# Side-chain replacements in a nanobody against a PadR regulator

The target was a PadR family transcriptional regulator from Actinomycetes: MKRALLPYLVLRQLQEEPAHGYLILARLEQLGVHGVKSGTLYPLLRSMEENGEVTSHWQTADSGPARKVFQLSDQGIAAIELLTEWFSDLDFTEQDEERA

The starting nanobody, numbered sequentially along its chain, was: QVQLVESGGGLVQAGGSLRLSCAASGFTDSLVAMAWFRRAPGKEREFVAAINVRSGSANYADSVKGRFTISRDHAKNTVSLQMNSLRPEDTAVYYCAAISLERVAGFFLYNFEYWGQGTRVTVSA

The predicted pose of the binder on its target:
């Protein structure tokens, strides 16, 4: 149901702060977007990075492996604003999300 | 047939100005946004600016805010990039790009579908 907006929701999470994938999954769950798994999220993040909407860096840890932290690029900010405005322009949010 | 043709590139001294234009043809009502990207020698393509073709709302990379202005002449189907206070690091090939409604509806807004050939901008110190 909310999966159709998943790219937009991920970008919005990164707009608030940089995050590693586990934190993104936890926040999606808190927003009521259930059932999103790492096998869905990480390919999406990779695609966003390849397209230039997000960037990433490795963050060192005191113990255990380093974590890959994702952050929003300038192109990603533009994408969020375009999508937000496009949704508002077309009155998209109420009628195109699985309500037909 | 969809075509994007850039013009206006050239050589300019630091502190100078250039205006790039992108003439769009063959587009239907499916066009959602147009953008400028640039590629400097030895570097990856970098986002510069985008404009919503319906509303005219614009977004910019931090590196060009306050210096560059993207605009659209709706009557002439042309998108322009006014570049002021140019710096040597602005040297690049500048590309015009466009994205369609089908791409947005497929949740790939971020992968611009149509591209121009590029126009070279060189800023000398």
């Amino acid at each position: 149901m909310k999966r159709a907006l998943l790219p937009y929701l991920v970008l919005r999470q990164l707009q608030e702060e940089p995050a590693h994938g586990y934190l993104i999954l936890a926040r999606l769950e808190q927003l009521g977007v259930h059932g999103v798994k790492s096998g869905t999220l990480y390919p999406l993040l990779r695609s966003m990075e390849e397209n230039g909407e997000v960037t990433s860096h490795w963050q060192t840890a005191d113990s255990g492996p380093a974590r890959k932290v994702f952050q929003l690029s300038d192109q990603g900010i533009a994408a969020i604003e375009l999508l937000t405005e496009w949704f508002s322009d077309l009155d998209f949010t109420e009628q195109d999300e699985e309500r037909a | 047939q969809v075509q994007l043709v850039e013009s206006g590139g050239g050589l300019v001294q630091a502190g100078g100005s250039l205006r790039l234009s992108c003439a769009a043809s063959g587009f239907t009502d499916s066009l959602v946004a147009m953008a400028w990207f640039r590629r400097a020698p030895g570097k990856e393509r970098e986002f510069v600016a985008a404009i919503n073709v319906r509303s005219g709302s614009a977004n910019y990379a931090d590196s060009v805010k306050g210096r560059f202005t993207i605009s659209r002449d709706h009557a002439k189907n042309t998108v322009s990039l006014q570049m002021n206070s140019l710096r040597p690091e602005d040297t690049a090939v500048y590309y015009c790009a466009a994205i369609s409604l089908e791409r947005v509806a497929g949740f790939f807004l971020y992968n611009f579908e149509y591209w121009g050939q590029g126009t070279r901008v060189t800023v000398s110190a």

All structures and binding outcomes here were computed, and none was checked by experiment.

## Design 1: Asn52Leu and Tyr110Asn

The binder was altered by Asn52Leu and Tyr110Asn, and its predicted grip loosened. In the starting parent, Asn52 in CDR2 touched target Leu82 and hydrogen-bonded to Glu85. Tyr110 in CDR3 lay against target Glu53 and Ala79, with backbone hydrogen bonds to Glu53 and Gln75. The variant could not be placed reliably, so the fate of these contacts was unknown, and the parent was kept.

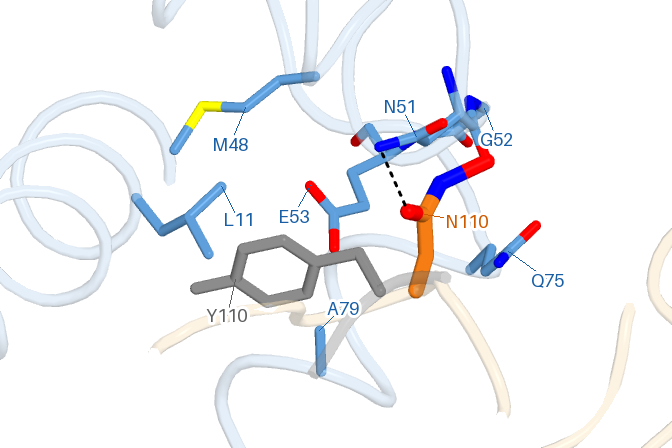
Tyr110Asn, with the old side chain gray, the new one orange, and target residues including Glu53, Gln75 and Ala79 blue. Here and below, any dashes link polar atoms that lie close in one sampled model; the text counts only contacts that most of the models share.

## Design 2: Arg54Lys, Phe107Tyr and Tyr110Phe

In the predictions, Arg54Lys, Phe107Tyr and Tyr110Phe appeared to boost binding greatly. Lys54 in CDR2 kept the salt bridge to target Asp89. In CDR3, Tyr107 reached beyond target Ala4 to Arg3, Leu6 and Pro7, while Phe110 traded polar contacts for packing on target Ala79, Leu82 and Leu83. The binder shifted, and its Phe108 gained a backbone hydrogen bond to target Ala4 and contact with Phe87. Better nonpolar burial may explain the gain, though no replacement was isolated. This design became the parent.

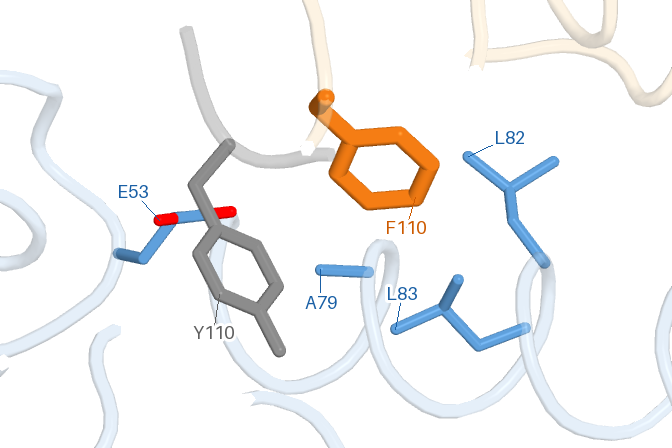
Tyr110Phe beside target Glu53, Ala79, Leu82 and Leu83, with the old binder laid onto the new pose.

## Design 3: Ser55Arg, Ser57Arg and Phe110Met

After Ser55Arg, Ser57Arg and Phe110Met, predicted binding remained comparable. Both CDR2 serines had hydrogen-bonded to target Glu85, whereas Arg55 formed a salt bridge with target Asp89 and Arg57 with Glu85. Met110 held target Ala79 and Leu83 but lost Leu82. Gains and losses may have cancelled, and the parent stayed.

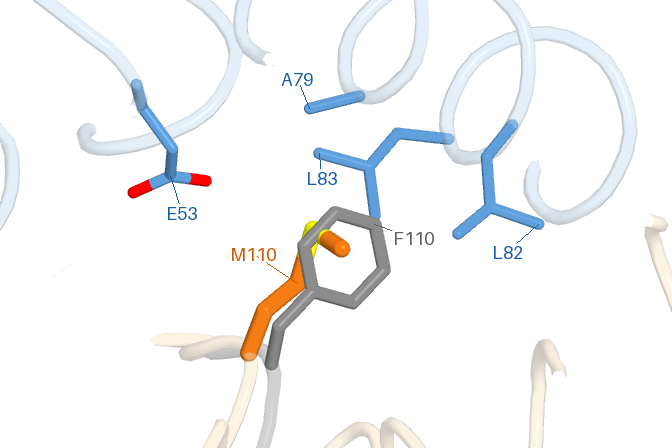
Phe110Met beside target Glu53, Ala79, Leu82 and Leu83.

## Design 4: Ser57His and Phe110Ser

The computed estimate was that Ser57His with Phe110Ser weakened binding sharply. No dependable pose emerged. Serine was probably too small and polar to cover target Ala79, Leu82 and Leu83 as Phe110 had, although His57 might also have disturbed the hydrogen bond to target Glu85. Neither was kept.

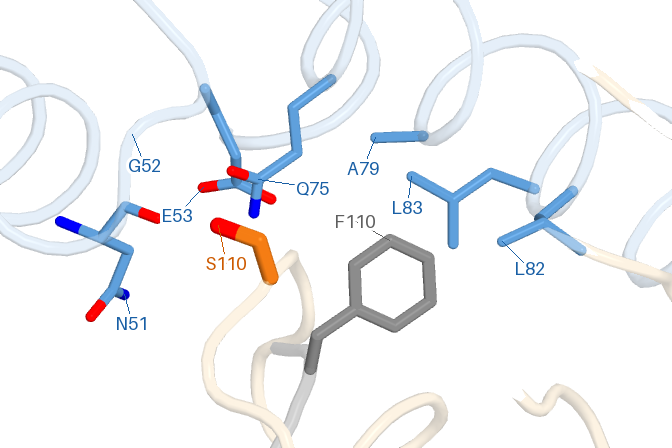
Phe110Ser near target Ala79, Leu82 and Leu83, with the variant laid onto the parent's pose.

## Design 5: Leu101Pro

With Leu101Pro engineered into CDR3, the binder was predicted to be a looser partner. Leucine had rested on target Leu83 and Trp86, but proline only grazed Trp86. The pose moved, and binder Tyr107 lost target Arg3, Leu6 and Pro7. Proline's short, constrained ring plausibly both removed packing and reshaped the loop. The parent was retained.

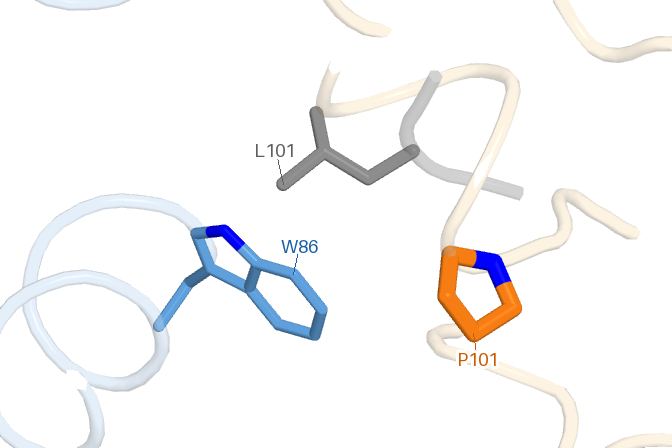
Leu101Pro beside target Trp86, with the old binder laid onto the new pose.

## Design 6: Ser55Arg

The binder was altered by Ser55Arg alone, which tightened its modelled grip. In place of serine's hydrogen bond to target Glu85, arginine lay along that residue and formed a salt bridge with Asp89. Binder Phe108 also picked up target Trp86. A long, positive side chain seemed well suited to this acidic stretch of helix, and the result suggested that the other replacements in Design 3 had offset its benefit. Arg55 was carried forward.

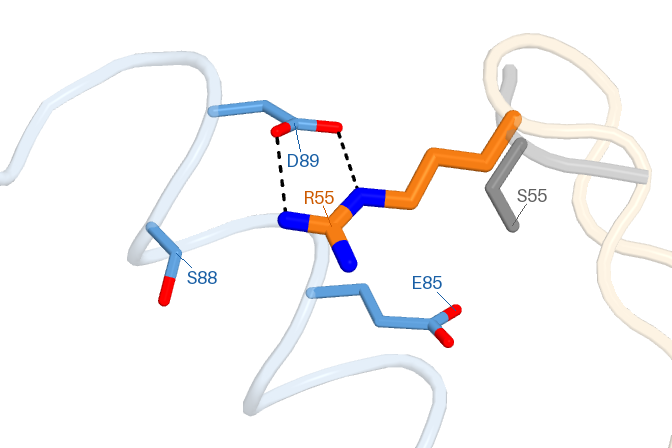
Ser55Arg beside target Glu85, Ser88 and Asp89.

## Design 7: Tyr107Leu and Phe110Leu

According to the calculation, Tyr107Leu with Phe110Leu appeared to boost binding. Leu107 kept target Arg3, Ala4 and Pro7 while releasing Leu6 and Thr40, and Leu110 covered the same residues as phenylalanine. Elsewhere, binder Val32 met target Leu82, and binder Val53 and Lys54 met target Trp86. The smaller side chains may have let CDR1 and CDR2 settle closer. Both leucines entered the parent.

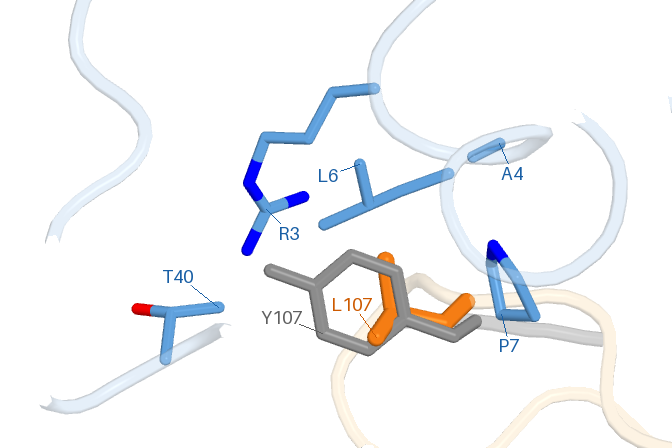
Tyr107Leu beside target Arg3, Ala4, Leu6, Pro7 and Thr40.

## Design 8: Ile99Leu, Gly106Arg and Leu110Thr

After Ile99Leu, Gly106Arg and Leu110Thr in CDR3, computed binding deteriorated badly. Position 99 still only brushed target Leu82, and Arg106 found no lasting partner. Thr110 hydrogen-bonded to target Glu53 but let go of Leu82, while binder Val32 and Val53 lost their packing. The new polar bond apparently did not repay the nonpolar losses, and the design was dropped.

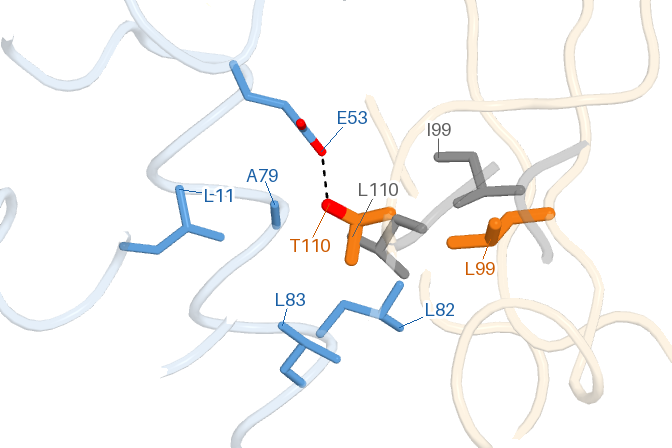
Leu110Thr and Ile99Leu near target Glu53, Ala79, Leu82 and Leu83.

## Design 9: Ala105Gly and Leu110Pro

Ala105Gly with Leu110Pro was expected to weaken binding severely, and the complex could not be modelled with confidence. Ala105 had made no stable contact, whereas Leu110 had covered target Ala79, Leu82 and Leu83. Losing that cover was a likely cause, though either replacement could have altered the CDR3 backbone. The parent stood.

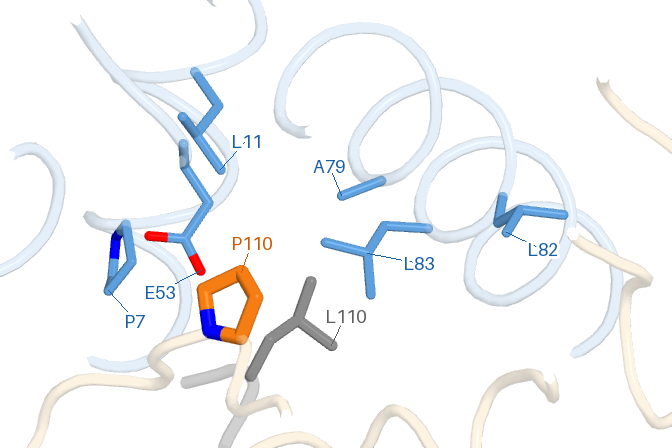
Leu110Pro near target Ala79, Leu82 and Leu83.

## Design 10: Val32Tyr, Ser57Thr and Leu107Val

Once Val32Tyr, Ser57Thr and Leu107Val were built in, the target had a looser predicted partner. Val32 in CDR1 had fitted against target Leu82 and Trp86, but the larger tyrosine merely skimmed Trp86. Thr57 kept the hydrogen bond to target Glu85 and added packing, while Val107 fell short of target Arg3. CDR2 also lost contact with target Leu82 and Trp86, perhaps outweighing what threonine added. None was retained.

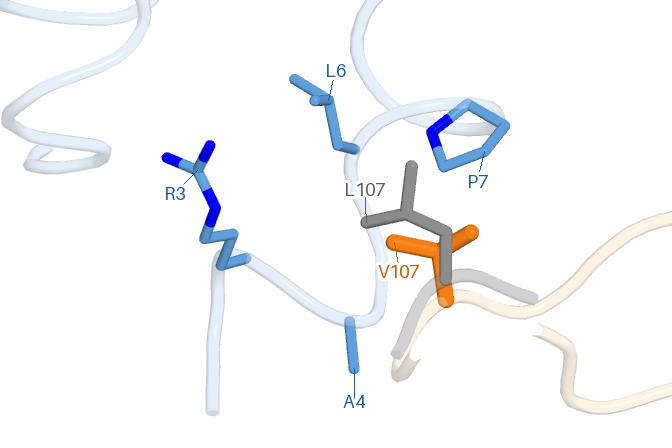
Leu107Val beside target Arg3, Ala4, Leu6 and Pro7.

## Design 11: Phe108Val

The binder was altered by Phe108Val, and its predicted grip stayed about as it was. Valine preserved the backbone hydrogen bond to target Ala4 and the packing on Ala4 and Phe87, and added Trp86. Neighbouring CDR3 residues gained backbone hydrogen bonds as CDR1 and CDR2 lost some packing. An aromatic ring thus seemed dispensable here, but the parent kept Phe108.

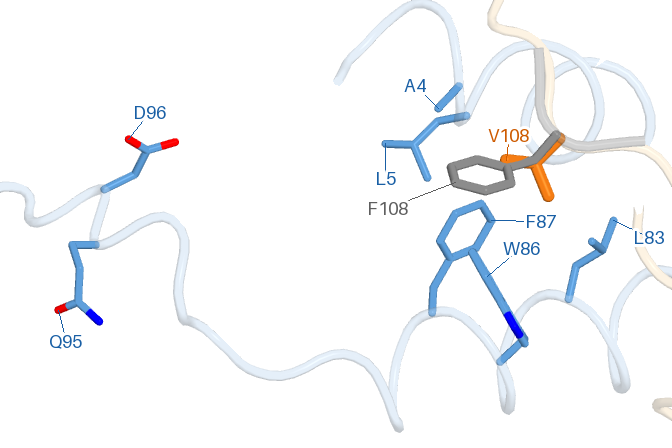
Phe108Val near target Ala4, Trp86 and Phe87.

## Design 12: Lys54Trp, Arg55His and Asn59Tyr

As modelled, Lys54Trp, Arg55His and Asn59Tyr in CDR2 appeared to compromise binding heavily. Trp54 touched target Trp86 as lysine had, but His55 made a hydrogen bond to target Asp89 in place of the salt bridge. Tyr59 kept target Ala78 and Glu81 and added Leu82 and Glu85. The pose changed, and binder Val32, Val53 and Leu101 each lost a contact, suggesting that the new rings fitted at the expense of other packing. The parent remained.

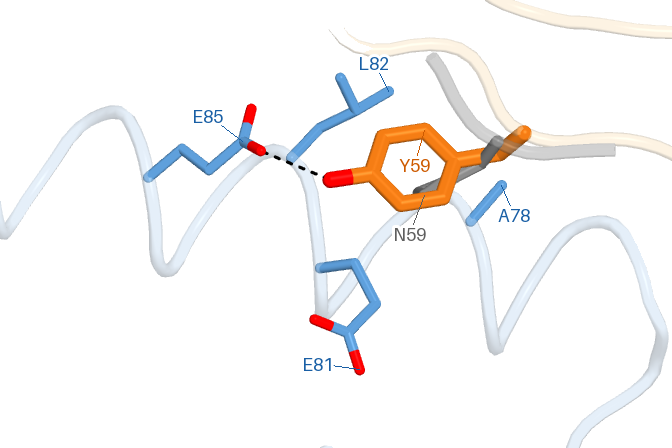
Asn59Tyr beside target Ala78, Glu81, Leu82 and Glu85.

## Design 13: Gly106Asp

Predicted binding after Gly106Asp deteriorated. Glycine had lightly touched target Ala4, and aspartate held no persistent contact. The binder repositioned, with its Val104 and Ala105 meeting target Trp86 instead of its Val53 and Lys54. Glycine may permit a loop shape that a side chain disfavors, so it was kept.

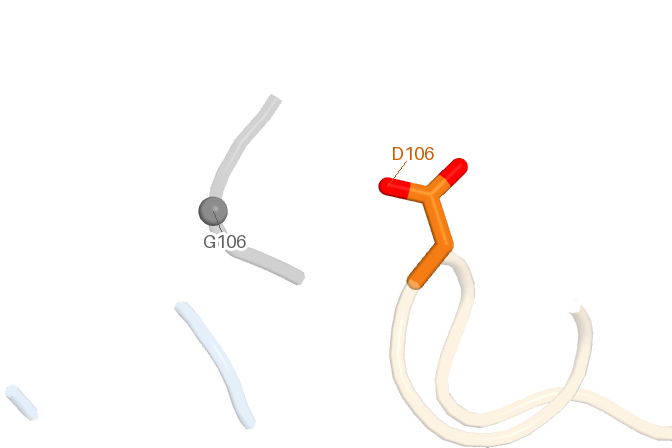
Gly106Asp, with the old binder laid onto the new pose and no target residue close enough to draw.

## Design 14: Ser57His and Asn59Arg

The forecast was that Ser57His with Asn59Arg weakened binding greatly. Yet His57 retained the hydrogen bond to target Glu85, and Arg59 kept its packing on target Ala78 and Glu81 while adding a salt bridge to Glu81. Only the contact of binder Val53 with target Trp86 disappeared, so the contacts did not explain so large a drop. The pair was set aside.

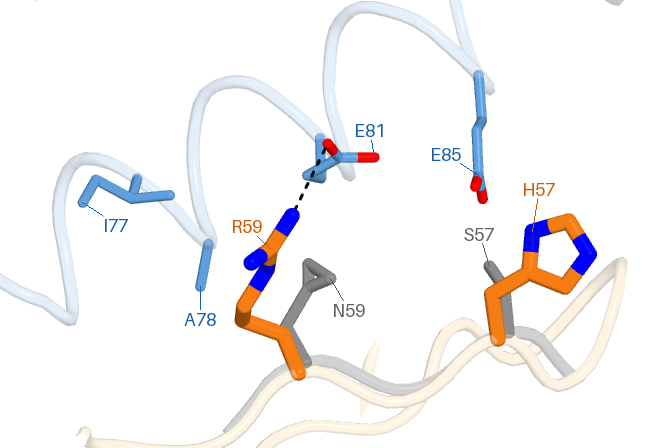
Asn59Arg and Ser57His beside target Ile77, Ala78, Glu81 and Glu85.

## Design 15: Ile99Arg

With Ile99Arg introduced, the nanobody was predicted to be a far looser partner and had no trustworthy pose. Isoleucine had scarcely reached target Leu82, so its role may have been to support CDR3, or a long, charged side chain may have been hard to accommodate beside that nonpolar surface. Ile99 stayed.

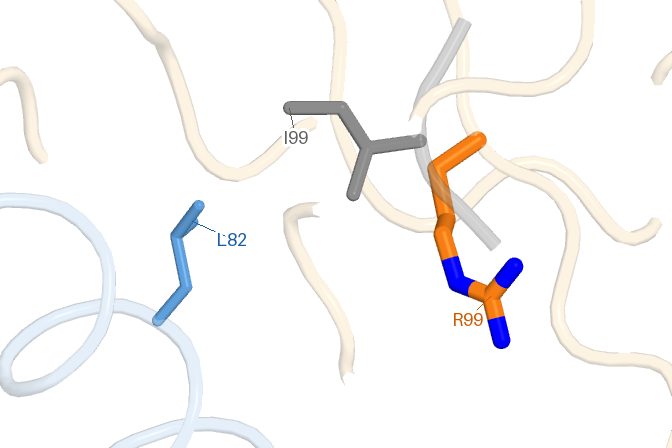
Ile99Arg beside target Leu82.

## Design 16: Asn59Ile

The binder was altered by Asn59Ile, and its computed grip loosened markedly. Isoleucine kept target Ala78 and Glu81 and added Leu82. However, binder Val32 lost that same leucine, and binder Val53 and Lys54 lost target Trp86. Together with the tyrosine and arginine variants, this hinted that compact, polar asparagine let the surrounding loops sit best. The parent was unchanged.

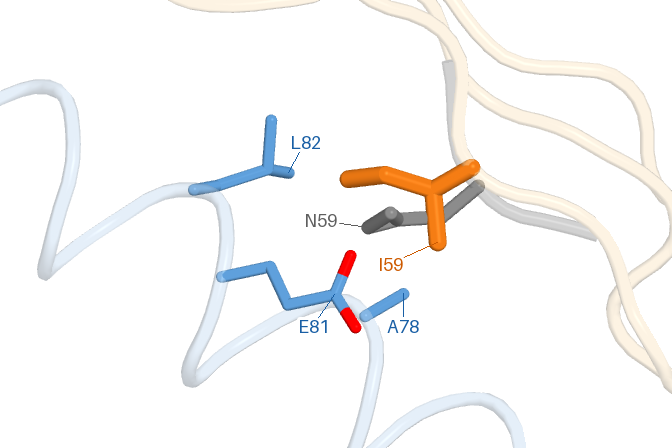
Asn59Ile beside target Ala78, Glu81 and Leu82.

## Design 17: Leu101Ile, Phe108Trp and Phe112His

In the calculation, Leu101Ile, Phe108Trp and Phe112His in CDR3 appeared to compromise binding. Leu101 had spanned target Leu83, Trp86 and Phe87, but isoleucine reached only Trp86. Trp108 kept the old contacts and added target Trp86. His112 exchanged packing on target Asn51, Glu53 and Gln75 for a hydrogen bond to Gln75. Thinner packing at binder positions 101 and 112 was a plausible cause, and nothing was carried forward.

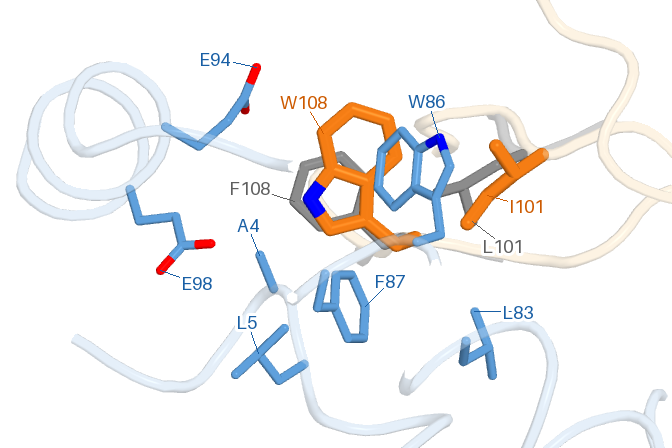
Phe108Trp and Leu101Ile near target Ala4, Leu83, Trp86 and Phe87.

## Design 18: Leu101Thr and Phe112Pro

After Leu101Thr and Phe112Pro, modelled binding deteriorated. Thr101 made only glancing contact with target Trp86, and Pro112 kept none of phenylalanine's packing. The binder moved, breaking the backbone hydrogen bond between its Phe108 and target Ala4. The shorter side chains probably left CDR3 less well anchored, and the parent was kept.

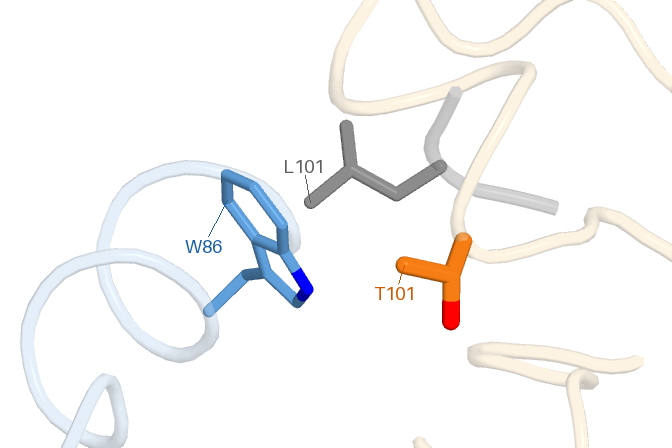
Leu101Thr beside target Trp86, with the old binder laid onto the new pose.

## Design 19: Val32Phe, Gly106Tyr and Phe112Leu

The prediction was that Val32Phe, Gly106Tyr and Phe112Leu weakened binding substantially. Phe32 still touched target Leu82 and Trp86, but neither Tyr106 nor Leu112 engaged the target steadily. In the altered pose, binder Val53 and Lys54 left target Trp86, and binder Leu101 left target Leu83. The rearrangement resembled that after Gly106Asp, though any of the three replacements could have contributed. The design was not adopted.

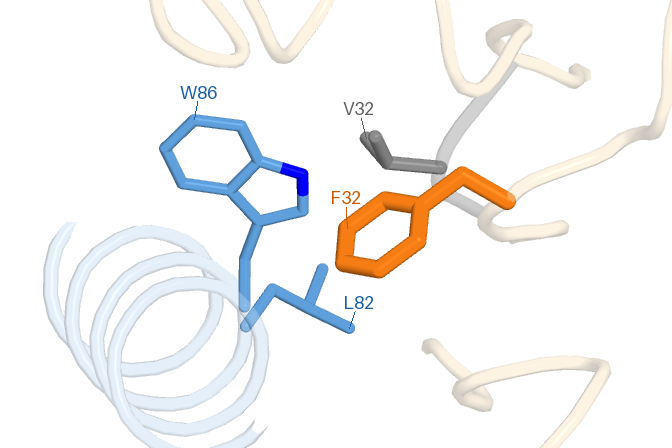
Val32Phe beside target Leu82 and Trp86.

## What this target wants from a binder

Design 7 was the best overall, with far better predicted binding than the start and a confidently modelled interface. It carried Arg54Lys, Ser55Arg, Phe107Leu and Tyr110Leu: QVQLVESGGGLVQAGGSLRLSCAASGFTDSLVAMAWFRRAPGKEREFVAAINVKRGSANYADSVKGRFTISRDHAKNTVSLQMNSLRPEDTAVYYCAAISLERVAGLFLLNFEYWGQGTRVTVSA

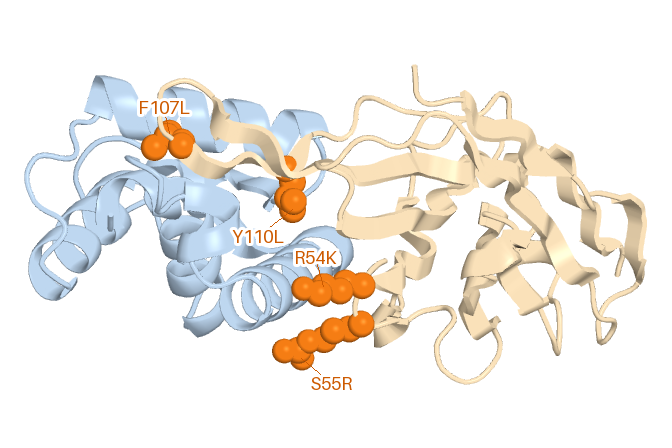
The final complex, with the target pale blue, the binder pale orange and the side chains that differ from the start as orange spheres.

The predictions favored nonpolar cover for the helical face formed by target Ala79, Leu82, Leu83, Trp86 and Phe87, supplied largely by binder Val32, Leu101 and Leu110. Leucine, phenylalanine and methionine at position 110 all appeared in designs that fared well, although that position was never changed alone. Binder Leu107 and Phe108 held the target's N-terminal helix, and valine served about equally at 108, where the backbone hydrogen bond survived. Binder Phe112 and framework Phe37 and Phe47 packed around target Gln75.

Along the acidic edge at target Glu81, Glu85 and Asp89, the predictions favored arginine at binder position 55, alongside the small, polar Asn52, Ser57 and Asn59.

They disfavored proline at binder position 101, arginine at 99, and every tested departure from Asn59 or Gly106. Designs with a small polar residue or proline at 110, an aromatic ring at 32, or a replacement for Phe112 also fell behind, always in combination with other changes. An added contact or salt bridge was no guarantee of better predicted binding, especially when packing on target Leu82 and Trp86 was lost elsewhere.